Fitting a nanobody to a DUF2849 domain

The site on this DUF2849 domain-containing protein from Alphaproteobacteria poses a mixed chemical problem. Small hydrophobic patches lie among charged side chains and exposed loop backbone, so a binder must cover the greasy parts without stranding polar groups that would otherwise bond to water. All structures and binding effects here are computed predictions, not laboratory measurements.

Target sequence: MALKIITANKVKNGAVVYLSAEKWSERINDSAVSSSEKEEKKLEEKAKKSVETQVVIDPYLIEVIQKNGNIVPTRYRELIRAKGPTTDPKLKKNN

Starting nanobody: QVQLQESGGGLVQAGGSLRLSCAASGTIYEINLMGWYRQAPGKERELVAGIPSRGELYYADSVKSRFTISRDNAKNTVYLQMNSLKPEDTAVYYCAARVLGESVRQYWGQGTQVTVSS

This is the structural model for those sequences.
């Protein structure tokens, strides 16, 4: 079973974000990781609530691998999205 | 480099309609999210409508059923059809695009004023 996480864009500013256990983070390594259909559905339910409360746009599952303690998307477009600008002044994304 | 050009704003009476356009130009690999924000005096900027690259369109609750966002893929242009306009819709409307390249970047238009008189 492939590992999956949920990514979206923040409504307020368009930032690329990832669903963690309790909130949305610009840090991909904070992601809650799903390894089963049951876990995927649970993540999707949390994401749906965030859409209903207008926190994020277009949440979707992406496939990842874990490499050297990091979460790494398998699709190139998602690797690019993970490198994007951040609004968190303490977070420095690698470009 | 990407540039966004808005047009279509103006003054309109309540109940009227306006159509905003935003044309994106430059070197574009993929647009992750494109849409319209607005900012009224004394208020925070809010996303009005957005088109993600895949998935469902976004509309703010305050504009649902009155505004329609659409895209002309051939022209890299998005449109916001604004019907049944209310004085509360008065704001500067900004086109915004989050574009993929070597990394993701956010671009903003210069803004277009929409004024709805009662």

Numbering runs sequentially along each chain, not by an antibody scheme. Residues belong to the binder unless assigned to the target. At the start, Glu30 and Asn32 in the CDR1 loop meet the target's Arg77 and Arg81, respectively. CDR2 lies along target Gln54, Ile57 and Asp58, while CDR3 reaches target Gly14, Ile80 and Lys83. Each round modifies the reference, meaning the best design so far.

In the first round, R54S likely makes the nanobody a much looser binder than the reference. Arg54 in CDR2 only grazes target Asp58, whereas serine hydrogen-bonds to it. However, the binder shifts, and framework Leu47 loses its packing on target Ile57. A new hydrogen bond need not pay for a disturbed interface, and arginine stays.

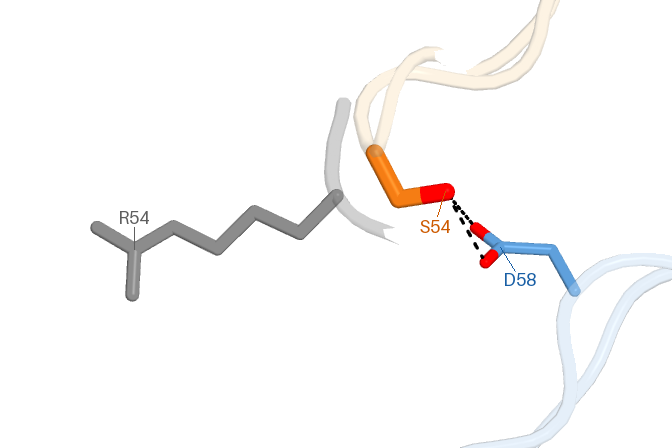
R54S beside target Asp58, with the old side chain gray, the new one orange and target residues blue. Throughout, dashed lines are the polar contacts of just the one model drawn; the text goes by what most predictions agree on, which may be fewer bonds.

For P52R, the model indicates severely impaired binding. Pro52 in CDR2 rests against target Asp58. Arginine might seem a natural partner for that acid, but the variant has no reliable docked arrangement. The long side chain may simply not fit, and it is dropped.

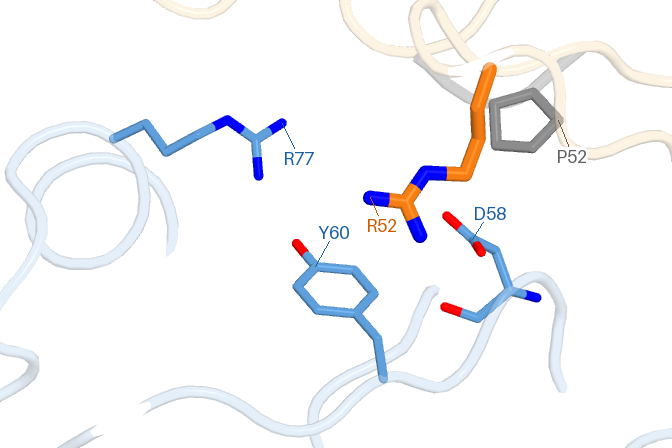
P52R overlaid on the reference pose, near target Asp58, Tyr60 and Arg77.

The G55D+R98I pair sharply decreases predicted affinity and is set aside. Gly55 in CDR2 skims target Asp58, while Arg98 in CDR3 hydrogen-bonds to the backbone of target Asn13 and Gly14. The model cannot place the variant with confidence. Aspartate could repel the target's acid, and isoleucine has no side-chain donor for those bonds, so either change could be responsible.

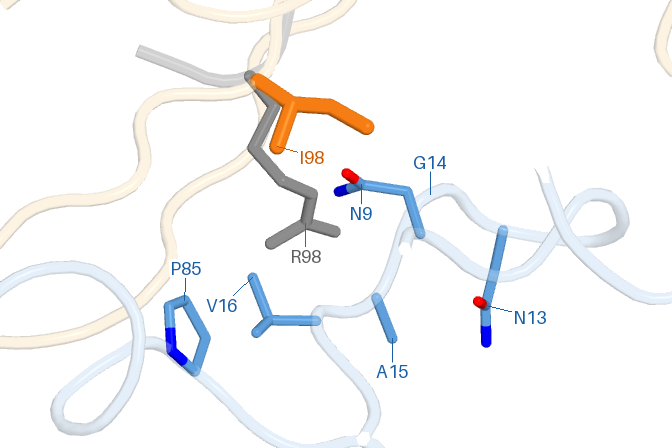
R98I overlaid on the reference pose, near target Asn13, Gly14 and Ala15.

In silico, Y58F+Y59H should raise affinity, and it becomes the reference. In CDR2, Phe58 gives up tyrosine's hydrogen bond to target Gln54 but keeps the ring's packing on target Val11, Gln54 and Ile57. His59 preserves a backbone bond to that glutamine, which framework Asp61 now also packs against and hydrogen-bonds to. Asp61 may more than replace the lost hydroxyl, though neither change can be credited alone.

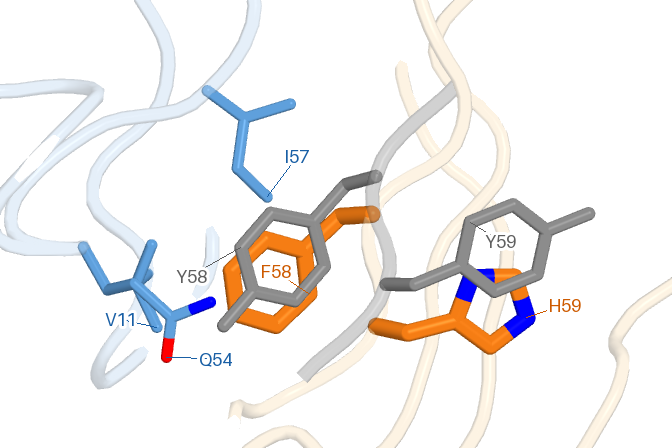
Y58F+Y59H beside target Val11, Gln54 and Ile57.

R54H likely loosens binding relative to this new reference. Arg54 here packs on target Tyr60. Histidine keeps that contact, adds packing and hydrogen bonds with target Asp58, and is accompanied by Trp108 meeting target Leu91. These apparent gains do not explain the result, and arginine is retained.

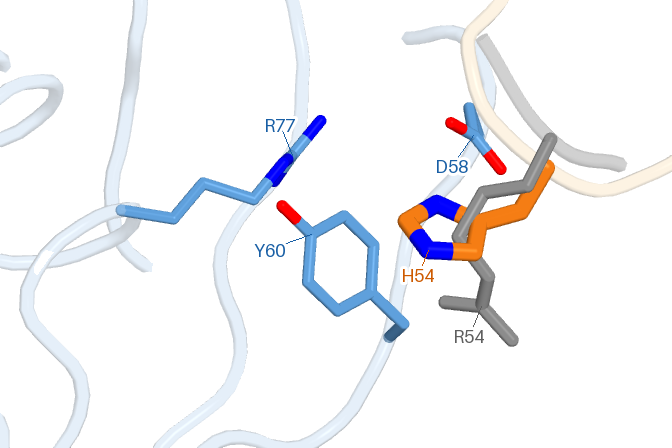
R54H among target Asp58, Tyr60 and Arg77.

Model output for E56T+S103V+V104Q points to improved binding, and all three changes carry forward. In CDR3, Ser103 hardly reaches target Ile80, whereas Val103 packs on target Lys83 and Gly84. Val104 lies against target Ile80 and Arg81; its replacement, Gln104, packs on target Val16 and Arg81 and hydrogen-bonds to the backbone of target Lys83 and Pro85. Arg105 also settles against that proline.

In CDR2, Thr56 brushes target Ile57 and Asp58, where Glu56 has no stable contact. The closer fit of CDR3 is a plausible explanation, since glutamine can satisfy exposed backbone groups, but removing an acid near target Asp58 could help too.

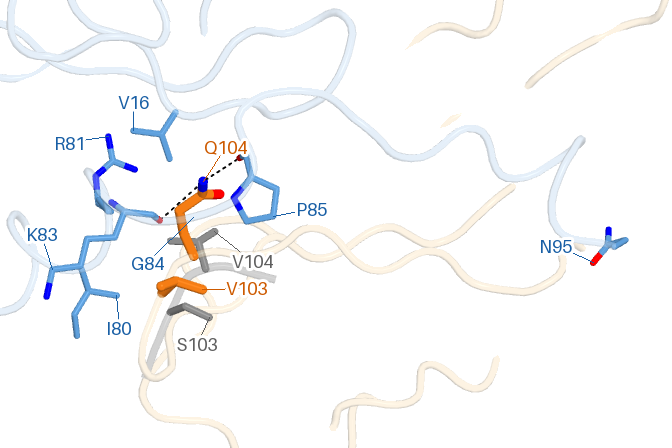
S103V+V104Q near target Val16, Arg81, Lys83, Gly84 and Pro85.

Within CDR3, R98E+E102N greatly decreases predicted affinity and is discarded. Glu98 abandons arginine's bonds to the backbone of target Asn13 and Gly14, instead bonding to target Asn9 and forming a salt bridge with target Arg81. Asn32 loses its hydrogen bonds to those same two residues and bonds to target Arg77. The new salt bridge thus seems to come at the cost of an existing network. Position 102 stays peripheral, although its contribution is not isolated.

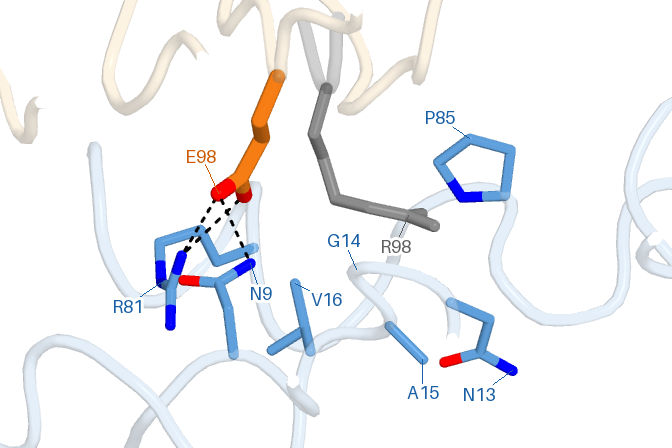
R98E near target Asn9, Asn13, Gly14 and Arg81.

In silico, N32L should lower affinity substantially. Leucine still packs on target Arg81 but cannot make asparagine's hydrogen bonds to it or to target Asn9. Packing by Arg54, Asp61 and Gln104 also diminishes. This CDR1 position appears to need polar groups as well as a suitable size, so Asn32 stays.

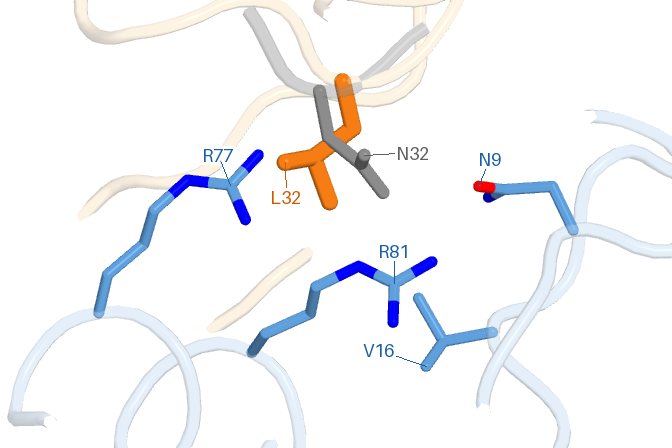
N32L among target Asn9, Val16, Arg77 and Arg81.

F58L+G101F+Q106S likely yields a far looser binder, so the reference stands. No dependable pose emerges. The changes remove the ring covering target Val11 and Ile57, add bulk in CDR3 where Gly101 grazes target Ile80, and shorten Gln106, which bonds to the backbone of target Asn13. Any of these could contribute.

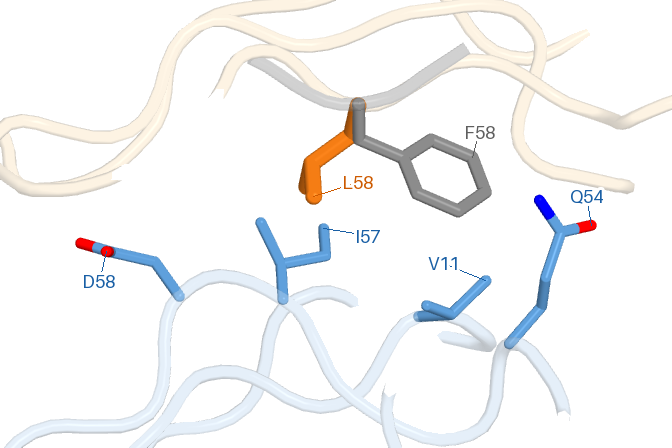
F58L overlaid on the reference pose, near target Val11, Gln54 and Ile57.

For F58Q+L100M, the model gives strongly impaired binding and no convincing placement. Glutamine puts a polar amide where Phe58 covers hydrophobic surface. Methionine is greasy but more flexible than Leu100, which packs from CDR3 onto target Ile80 and Arg81. Their effects cannot be separated, and neither is kept.

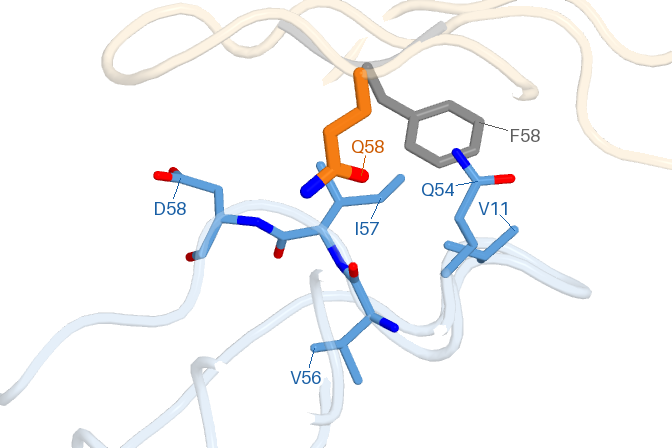
F58Q overlaid on the reference pose, near target Val11, Gln54 and Ile57.

The R54G+L100E pair decreases predicted affinity steeply and is also dropped. In this reference, Arg54 packs against target Arg77 despite their like charges. Glycine removes that repulsion along with the packing, while Glu100 would bring charge to target Ile80. With no trustworthy pose, both remain only possible causes.

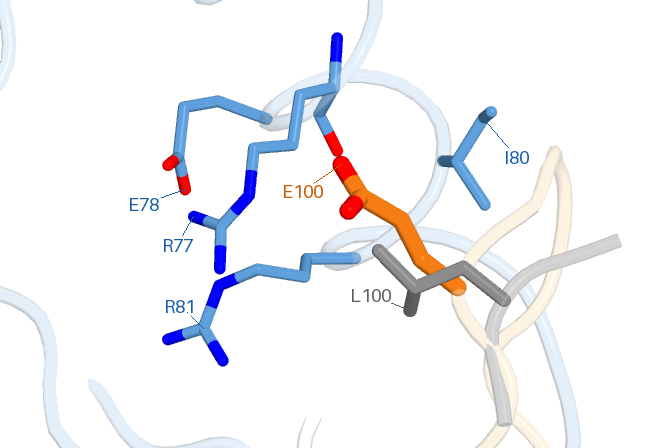
L100E overlaid on the reference pose, near target Arg77, Ile80 and Arg81.

In silico, R54P should greatly lower affinity, leaving the reference unchanged. Proline makes no lasting target contact. Despite small gains elsewhere, Ser53 loses its bond to target Arg77, framework Tyr37 its bond to the backbone of target Val11, and Val103 its packing on target Lys83. Proline may distort CDR2, but serine and histidine also fare poorly here, suggesting that arginine's reach or charge matters.

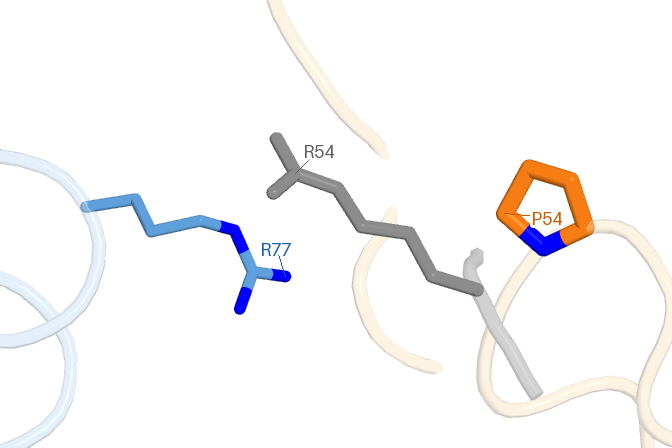
R54P beside target Arg77.

F58Y+L100D+G101V likely makes binding much looser, and it is not adopted. The variant's position on the target is uncertain. Tyrosine fits at 58 in the starting design, so suspicion falls more on CDR3, where aspartate replaces leucine's packing surface and valine may crowd or stiffen the loop near target Ile80.

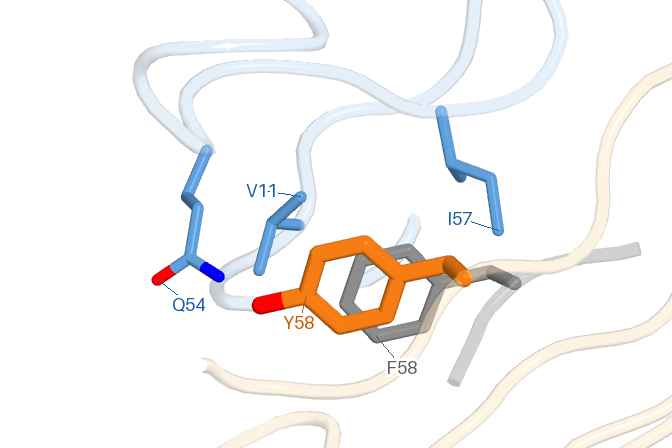
F58Y beside target Val11, Gln54 and Ile57.

Model output for F58V+R105L shows heavily impaired binding, again without a credible pose. Valine is probably too short to span target Val11, Gln54 and Ile57 as Phe58 does. Leucine also replaces the CDR3 arginine lying on target Pro85, so the cause is ambiguous. Both changes are left behind.

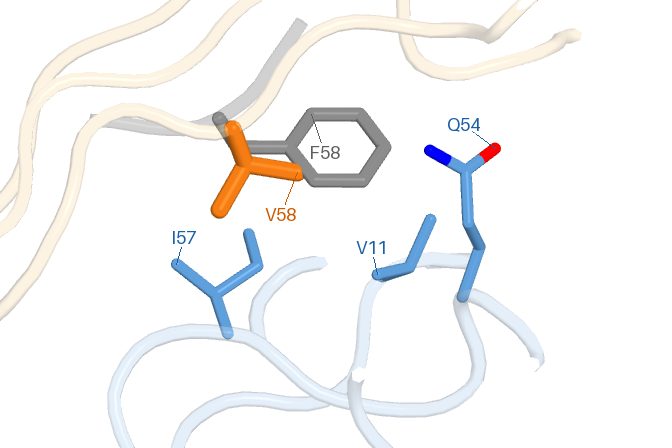
F58V overlaid on the reference pose, near target Val11, Gln54 and Ile57.

The N32D+S53W+E102D combination leaves predicted affinity about the same, and the reference stays. Asp32 keeps the bond to target Asn9 and forms salt bridges with target Arg77 and Arg81. Trp53 trades serine's hydrogen bond for packing on target Arg77, while Asp102 loses glutamate's faint contacts. The binder shifts, with Leu33 gaining target Gly14 but Tyr37 losing its bond to target Val11 and Leu47 leaving target Ile57. Gains and losses may cancel.

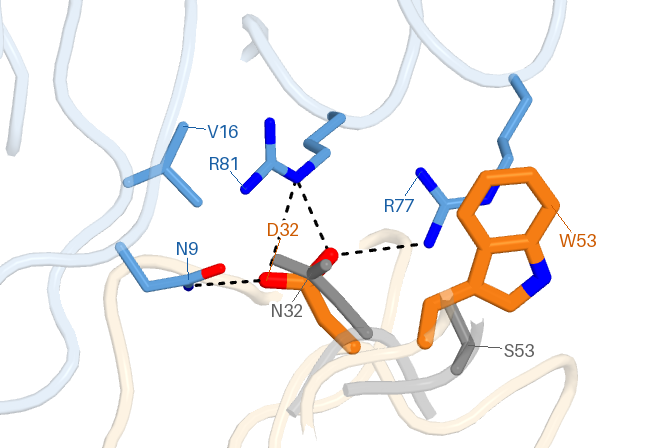
N32D+S53W near target Asn9, Arg77 and Arg81.

In silico, P52A should raise affinity, and it becomes the reference. Alanine packs on target Asp58 just as proline does, but neighboring Arg54 now leaves target Arg77, forms a salt bridge with target Asp58 and packs on target Tyr60. Removing proline's ring plausibly frees CDR2 to exchange a like-charge encounter for an attractive one.

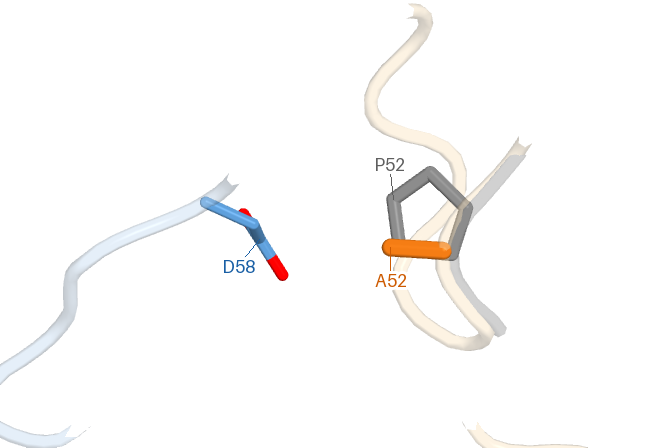
P52A beside target Asp58.

The best design overall therefore carries P52A+E56T+Y58F+Y59H+S103V+V104Q. It has a confidently modelled interface and is predicted to bind far better than the start.

Final nanobody: QVQLQESGGGLVQAGGSLRLSCAASGTIYEINLMGWYRQAPGKERELVAGIASRGTLFHADSVKSRFTISRDNAKNTVYLQMNSLKPEDTAVYYCAARVLGEVQRQYWGQGTQVTVSS

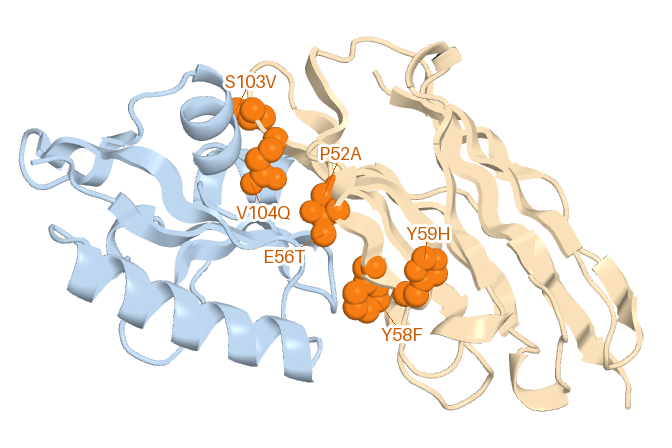
The final complex, with the target pale blue, the binder pale orange and the changed side chains as orange spheres.

For this target, the predictions favor covering its Val11 and Ile57 with an aromatic ring at 58, supported by Leu33 and Leu47, and its Ile80 with hydrophobic Leu100. The evidence for 58 and 100 comes only from combined changes. They favor hydrogen bonding at 32 for target Asn9 and Arg81, Glu30 opposite target Arg77, and small Ala52 beside Arg54 for target Asp58 and Tyr60. The target's loop backbone is served by Tyr37, Arg98 and Gln104, with Val103 and Arg105 packing nearby, while His59 and Asp61 hold target Gln54.

The predictions argue against a long side chain at 52, a greasy one at 32 and the tested replacements of Arg54. Less directly, they caution against replacing Arg98, removing the ring at 58, placing an acid at 100 or adding bulk at 101. Above all, they favor new contacts that leave the surrounding network intact.